Engineer: The target is a PTS EIIB type-1 domain-containing protein from Actinomycetota, possibly just one domain of it.

Target sequence: MPTRSRCAERGTHGIGWRARCARRGKKGEPVSFREVAEQVLQGLGGKDNIKSMEPCITRIRVQLNDPSKLDEGALKQAGAHGVMKMGGAIQVVMGTQSDNIEAEIRRVMDES

Starting 74-residue minibinder: LRELMRETERIIFRYFAIYNRPEYSKRAVRRLLRDTEMLLRRVEARMYEGSPALADMRMPLIYIRNKLRRMLAQ

Folding the sequences together gives this model.
């Protein structure tokens, strides 16, 4: 048990890129979907700034109450490739993990 | 439909790979624009199918096409 996954624990989130190995990551290392989700949520201006959100292939589509609170730099630091602003909505390009990240954001929002 | 979705994803990532660089080749931008316009035509040709996925591909492709055109015109 401790030999291989160091990173595996009961209650792993079933997140593939996290379960790959270890428990590592203290700082700047491969982070969990939870950490990414918290960073993305902060970059979107917080739970109260999100009017709607849904995954879309490699993107997370979000409508914000106050678009000026969008912190594109923080989203890029959280791993976003970029942000596309299309009318009243934005799309955060997170890549193939977008659905996993969006789901975790919802969990974070529900817990708070 | 899956093939179009994968091609759209690649266009989006190629776009940001160029957009996020402090400098870029206009040749690379022209190549990406050409590929983007070709893919956009293929997506639009199938819009009659009514699939929400096609609309979700069309929107970012138009966005990227317009951005690439602006980058070449500056």
């Amino acid at each position: 048990m401790p030999t291989r996954s160091r990173c595996a624990e009961r209650g792993t989130h079933g997140i593939g890129w996290r379960a790959r190995c270890a428990r590592r990551g203290k700082k700047g290392e491969p982070v969990s979907f939870r950490e990414v989700a918290e960073q993305v949520l902060q970059g979107l201006g917080g739970k109260d700034n999100i009017k709607s959100m849904e995954p879309c292939i490699t993107r997370i589509r979000v409508q914000l109450n106050d678009p000026s609170k969008l912190d594109e730099g923080a989203l890029k630091q959280a791993g976003a490739h970029g942000v596309m602003k299309m009318g009243g909505a934005i799309q955060v390009v997170m890549g193939t993990q977008s659905d996993n990240i969006e789901a975790e954001i919802r969990r974070v929002m529900d817990e708070s | 439909l899956r093939e179009l979705m994968r091609e759209t994803e690649r266009i989006i990532f190629r776009y940001f790979a160029i957009y996020n660089r402090p400098e870029y080749s206009k040749r690379a931008v022209r190549r990406l624009l050409r590929d983007t316009e070709m893919l956009l035509r293929r997506v639009e040709a199938r819009m009659y199918e009514g699939s929400p996925a096609l609309a979700d591909m069309r929107m970012p492709l138009i966005y990227i096409r317009n951005k690439l055109r602006r980058m070449l015109a500056q």

Where is the site?

Analyst: It spans the target's strand residues Glu54, Cys56, Arg59, Arg61, His81 through Met86, Gln91 and Val93, plus loop residues Ile57 and Thr58. The binder presents helices 1 and 3 to it. All structures and outcomes here are computed, not measured, so real binding may differ.

Engineer: The first round edits the binder's helix 1 with p.Ile12Glu. Ile12 rests against the target's Arg59, Met84 and Val93. What happens?

Analyst: Predicted affinity falls, and no reliable pose emerges. Even with an arginine nearby, burying a charge against methionine and valine is probably costly.

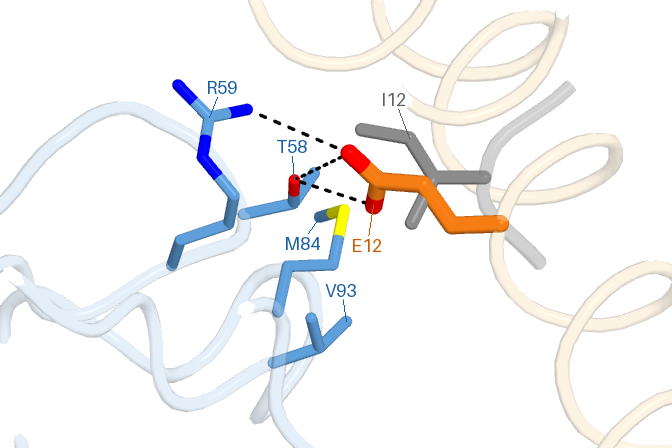
p.Ile12Glu beside target Arg59, Met84 and Val93, with the old side chain gray, the new one orange and target residues blue. Here and below, any dashes link polar atoms that lie close in one sampled model; the text counts only contacts that most of the models share.

Engineer: And p.Phe16Asn? This helix 1 ring covers the target's His81, Gly82, Met84 and Val93.

Analyst: It is predicted to bind much worse, with no dependable placement. Small, polar asparagine presumably cannot cover that largely nonpolar patch.

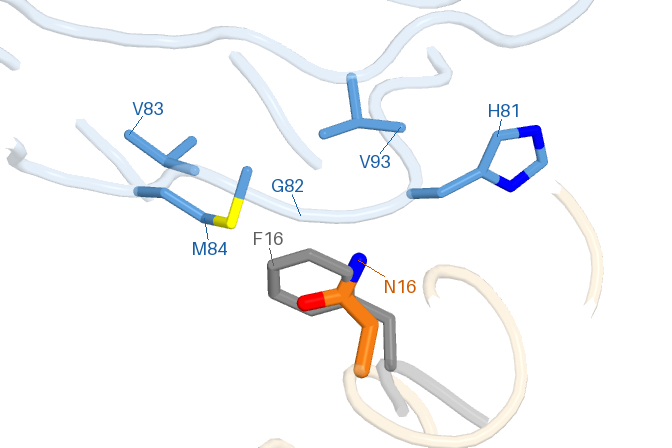
p.Phe16Asn with target His81, Gly82, Met84 and Val93.

Engineer: Next is p.Glu9Asp + p.Pro60Glu. Glu9, in helix 1, touches target Thr58; Pro60, in helix 3, touches target Met84.

Analyst: Predicted affinity rises, making this the current lead. Asp9 packs against the target's Ile57 and Thr58, hydrogen-bonds to Thr58's side chain and backbone, and forms a salt bridge with Arg59. Glu60 pairs with target Arg59 and Arg61, hydrogen-bonds to Gln91 and still touches Met84. Binder Ile12 loses target Val93, and Phe13 loses Thr58. Matching acids to the arginines likely outweighs those losses, though neither edit can be credited alone.

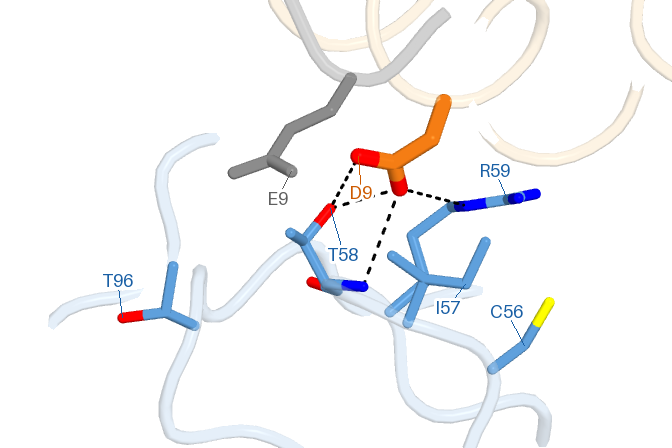
p.Glu9Asp with target Ile57, Thr58 and Arg59.

Engineer: What about p.Glu60Met, replacing the acid that meets target Arg59, Arg61 and Gln91?

Analyst: The predicted effect is strongly negative, and the pose becomes uncertain. Methionine cannot form salt bridges, which suggests they matter here.

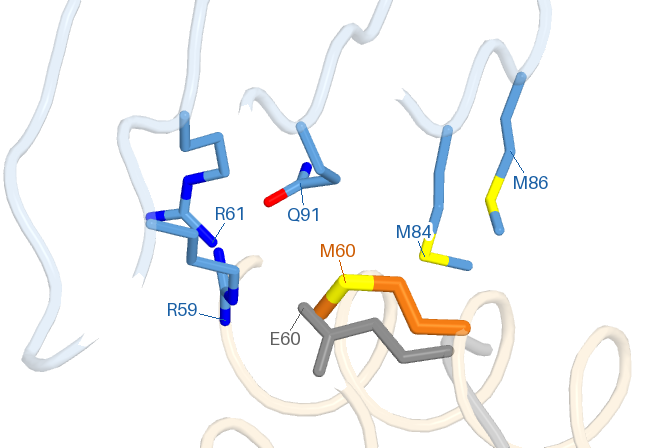
p.Glu60Met with target Arg59, Arg61 and Gln91.

Engineer: Then p.Met5Gln + p.Phe16Leu + p.Glu60Lys? Met5, in helix 1, grazes target Ile57, Phe16 covers the His81 patch, now including Val83, and Glu60 holds the arginines.

Analyst: Predicted affinity falls sharply, leaving no trustworthy pose. Lysine could repel the arginines and leucine offers less surface, but their effects cannot be separated.

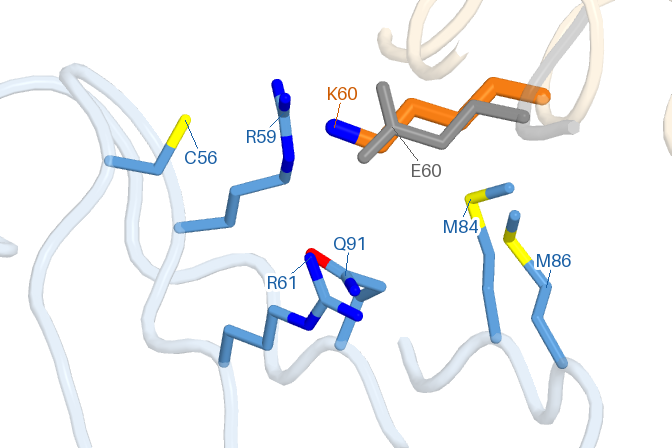
p.Glu60Lys with target Arg59 and Arg61.

Engineer: How does p.Ile12Ser + p.Phe16Trp + p.Glu60Gln fare? Ile12 touches target Arg59 and Met84, Phe16 the same patch, and Glu60 the arginines.

Analyst: It is predicted to bind far worse and has no clear docking position. Lost packing, an oversized ring and a missing charge could each contribute.

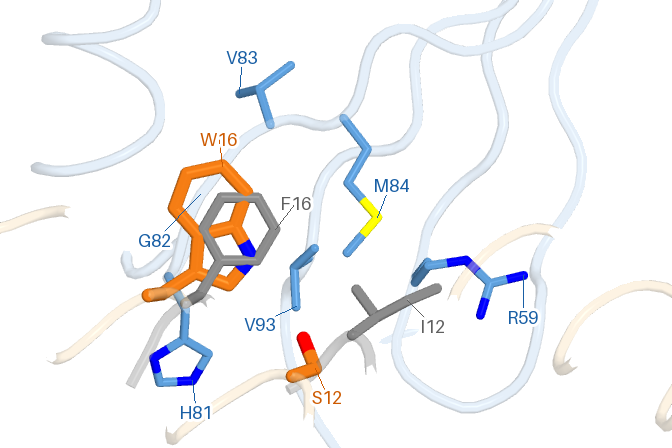
p.Phe16Trp and p.Ile12Ser with target Arg59, His81, Met84 and Val93.

Engineer: Now p.Glu7Arg, at a helix 1 position with no steady target contact.

Analyst: The predicted effect is positive, and this becomes the current lead. Arg7 makes no lasting contact either, so the interface does not explain the gain.

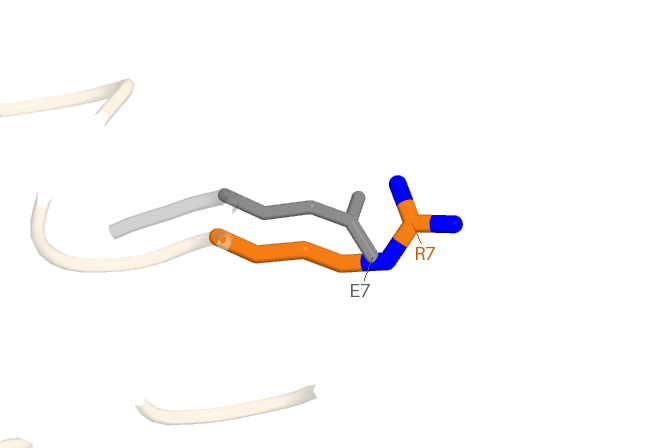
p.Glu7Arg, with no target residue close enough to be drawn.

Engineer: Consider p.Asp9Tyr + p.Tyr63Phe + p.Ile64Leu. Asp9 bonds to target Thr58 and Arg59. In helix 3, Tyr63 lies against target Met84 and Met86, and Ile64 against Met84.

Analyst: Predicted affinity drops steeply, with no convincing pose. Replacing a short acid with a bulky ring is the most drastic change, but the two milder edits may share the blame.

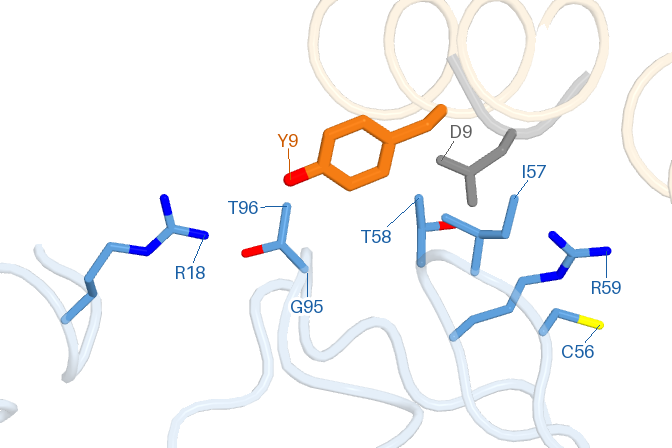
p.Asp9Tyr with target Ile57, Thr58 and Arg59.

Engineer: What does p.Phe16Tyr do? It adds a hydroxyl to the ring lying over target His81 through Met84 and Val93.

Analyst: The design is predicted to bind much worse, and its placement is unreliable. The patch may accommodate a polar tip poorly.

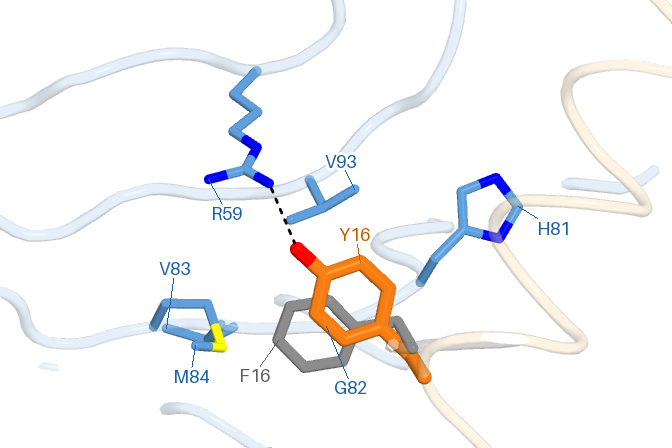
p.Phe16Tyr with target His81, Val83, Met84 and Val93.

Engineer: And p.Phe13Met, in helix 1, where the ring touches target His81 and Val93?

Analyst: Predicted affinity rises, so the current lead takes this edit. Met13 packs against target Thr58 instead, while binder Phe16 loses target Val83. A flexible chain may fit beside the loop more easily than a rigid ring.

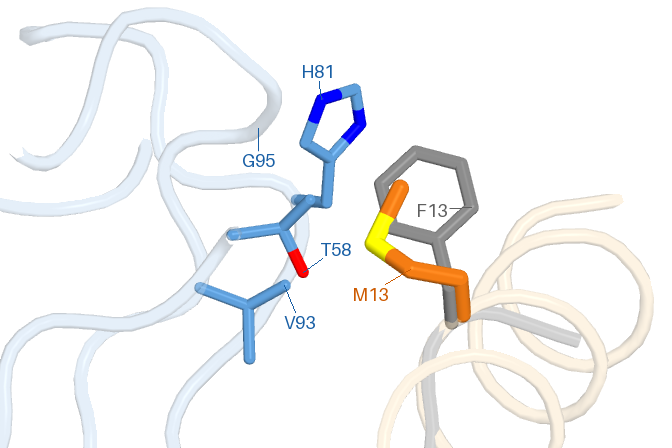
p.Phe13Met with target Thr58, His81 and Val93.

Engineer: With Met13 in place, what about p.Phe16Tyr again? Phe16 now touches target His81, Gly82, Met84 and Val93.

Analyst: The predicted effect is strongly negative. Tyr16 keeps those contacts and even hydrogen-bonds to the backbone of target Val83. Perhaps that bond does not repay the cost of stripping water from the hydroxyl.

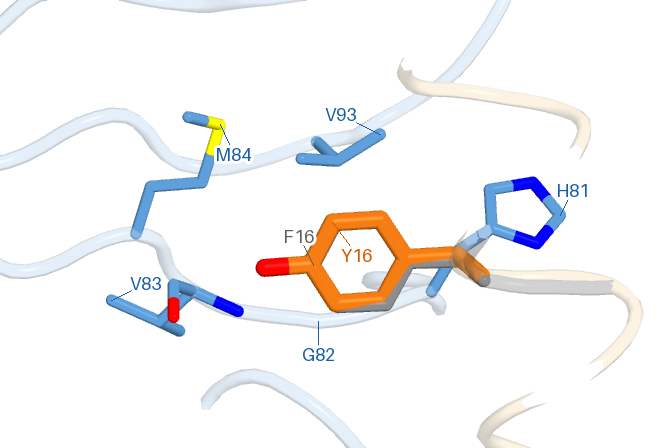
p.Phe16Tyr with target His81, Val83 and Met84, the old binder laid onto the new pose.

Engineer: Next comes p.Asp9Glu + p.Tyr63Arg. Asp9 engages target Ile57, Thr58 and Arg59; Tyr63 covers target Met84 and Met86.

Analyst: Predicted affinity falls heavily, without a credible pose. The longer acid may overshoot the loop, or arginine may suit the methionines poorly.

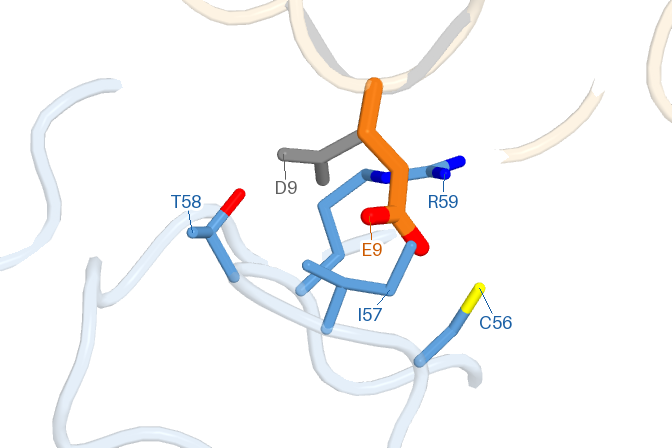
p.Asp9Glu with target Ile57, Thr58 and Arg59, the variant laid onto the earlier design's pose.

Engineer: What of p.Asn20Glu? Asn20, in helix 1, hydrogen-bonds to the backbone of target His81.

Analyst: It is predicted to bind far worse. Glu20 has no steady target contact, possibly because it is longer and cannot donate a hydrogen bond as the amide can.

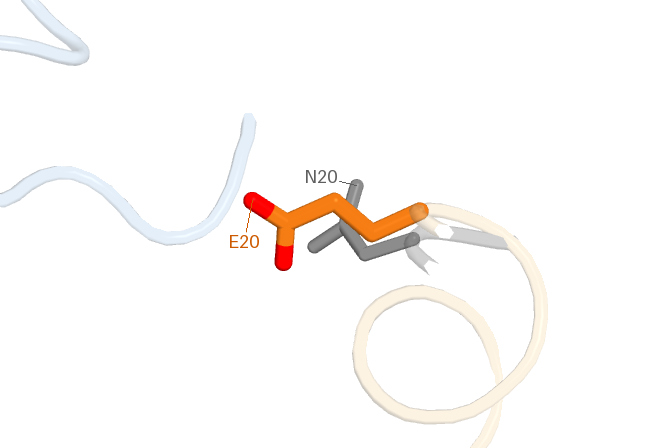
p.Asn20Glu, the old binder laid onto the new pose, with no target residue close enough to be drawn.

Engineer: And p.Ile12Tyr, where isoleucine meets target Arg59 and Met84?

Analyst: There is a large fall in predicted affinity, and no settled pose. Together with the glutamate result, this suggests the space suits a compact, nonpolar side chain.

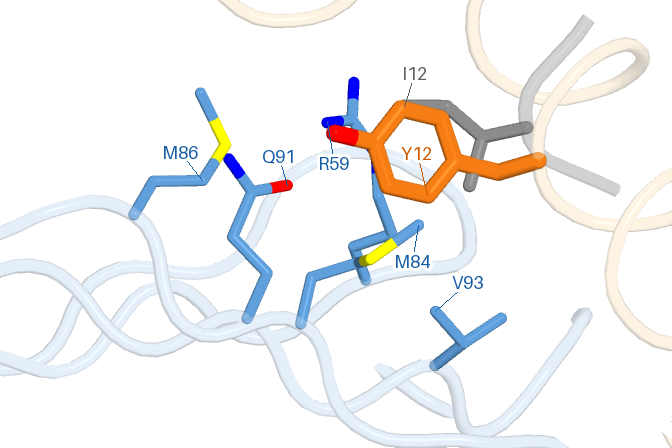
p.Ile12Tyr with target Arg59, Met84 and Val93.

Engineer: Take p.Met13Phe + p.Phe16Ile + p.Glu60Met. Met13 touches target Thr58, Phe16 the His81 patch, and Glu60 the arginines and Gln91.

Analyst: The predicted effect is heavily negative, and the docking is uncertain. Phe13 and Met60 each fare worse in earlier single comparisons, so this says little about Ile16.

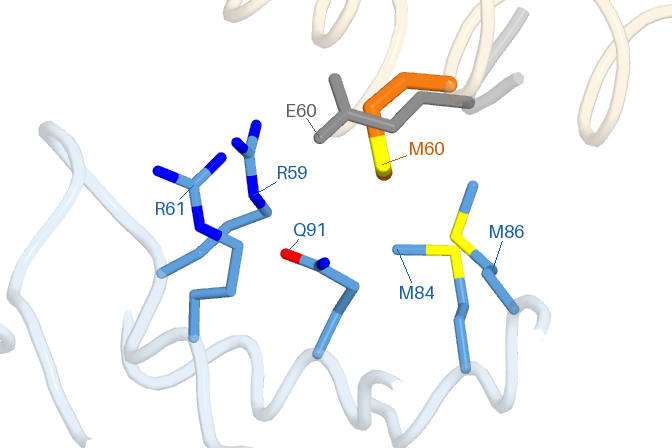
p.Glu60Met with target Arg59, Arg61 and Gln91.

Engineer: How about p.Glu3Arg + p.Met59Glu + p.Arg70Glu? Glu3, in helix 1, and Arg70, in helix 3, lack steady target contacts. The binder's Met59, also in helix 3, just brushes target Met86.

Analyst: This is predicted to bind better and becomes the current lead. Glu59 still only brushes target Met86, and the other two stay out of steady contact. Charge distribution might matter, but the contacts offer no explanation.

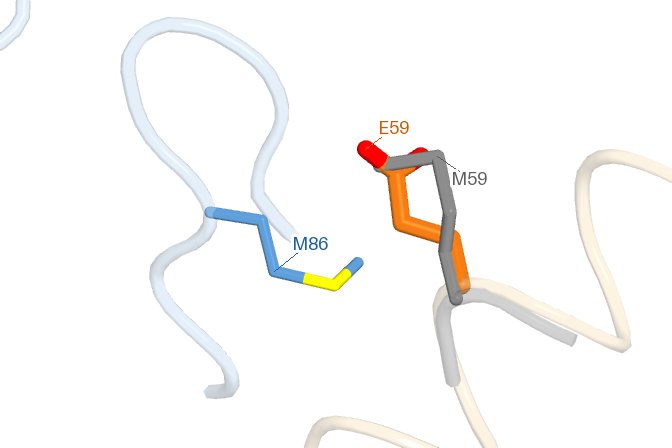
p.Met59Glu with target Met86.

Engineer: Now p.Ile12Trp + p.Asn20His + p.Glu60Ser. Ile12 meets target Arg59 and Met84, Asn20 the target's His81 backbone, and Glu60 the arginines.

Analyst: Predicted affinity falls a long way, with no reliable pose. Tryptophan may crowd the interface, histidine may miss the backbone bond, and serine cannot supply the charge.

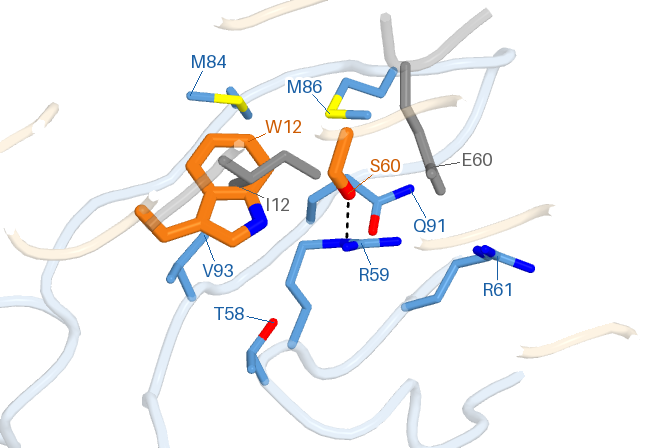
p.Ile12Trp and p.Glu60Ser with target Arg59, Arg61 and Met84.

Engineer: What about p.Phe16Leu + p.Glu60Met? Phe16 covers target His81, Gly82, Met84 and Val93, while Glu60 bonds to Arg59, Arg61 and Gln91.

Analyst: The pair is predicted to bind much worse. Leu16 keeps the same neighbours, and Met60 packs against target Arg59, Met84, Met86 and Gln91 without polar bonds. Binder Met5 gains packing with target Ile57, Tyr15 with Met84, and Asp56 a salt bridge with Arg59. However, binder Asp9 loses its bond to target Thr58's backbone, and Met13 loses Thr58. The added contacts apparently cannot replace what is lost.

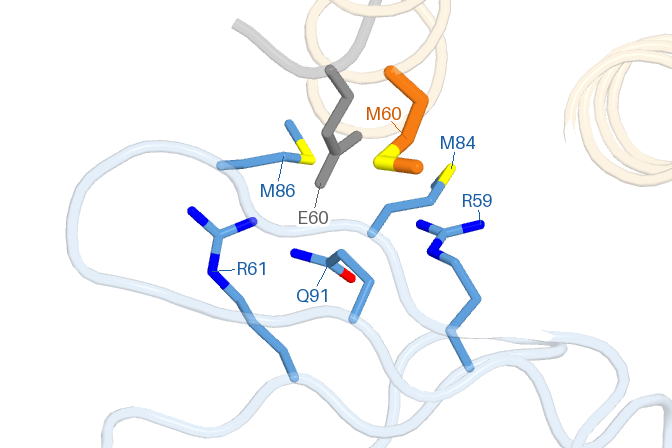
p.Glu60Met with target Arg59, Arg61, Met86 and Gln91.

Engineer: And p.Phe16His, putting a different ring on that same His81 patch?

Analyst: The predicted effect is strongly negative, with no well-defined pose. Histidine is probably too small and polar for the spot.

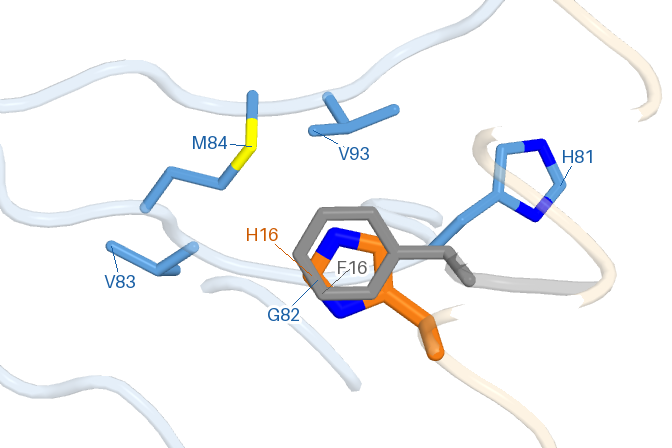
p.Phe16His with target His81, Gly82, Met84 and Val93.

Engineer: Which design comes out best overall?

Analyst: The current lead, carrying p.Glu3Arg + p.Glu7Arg + p.Glu9Asp + p.Phe13Met + p.Met59Glu + p.Pro60Glu + p.Arg70Glu. It is predicted to bind far better than the start, with a confidently modelled interface.

Final sequence: LRRLMRRTDRIIMRYFAIYNRPEYSKRAVRRLLRDTEMLLRRVEARMYEGSPALADMREELIYIRNKLREMLAQ

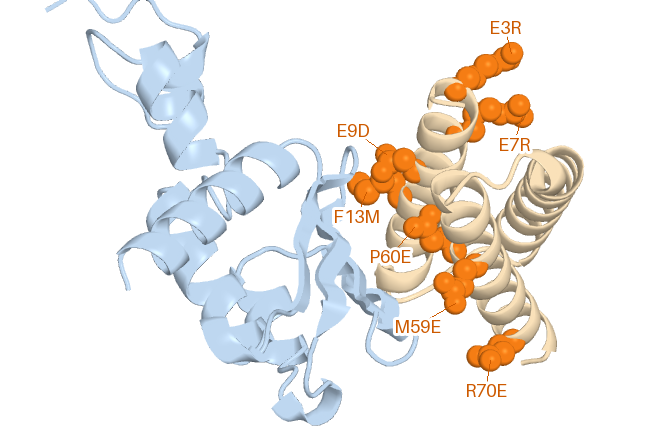
The whole final complex, target pale blue and binder pale orange, with side chains that differ from the start as orange spheres.

Engineer: So what does this target want from a binder?

Analyst: The predictions favor acids facing its arginines, beside closely fitted nonpolar packing. Binder Asp9 engages target Thr58 and Arg59, and Glu60 engages Arg59, Arg61 and Gln91. Binder Asp56 also pairs with target Arg61, though it sits near the like-charged Glu54.

For packing, they favor binder Phe16 over the target's His81, Gly82, Met84 and Val93, compact Ile12 against Arg59 and Met84, and flexible Met13, which in the final model touches both Thr58 and His81. Binder Asn20 supplies a hydrogen bond to target His81's backbone. Binder Tyr63 and Ile64 cover target Met84, with Tyr63 also reaching Met86, but neither is tested alone.

The predictions argue against removing the acid at binder position 60, putting charge or bulk at 12, placing glutamate at 20, or making 16 more polar, even when that adds a hydrogen bond.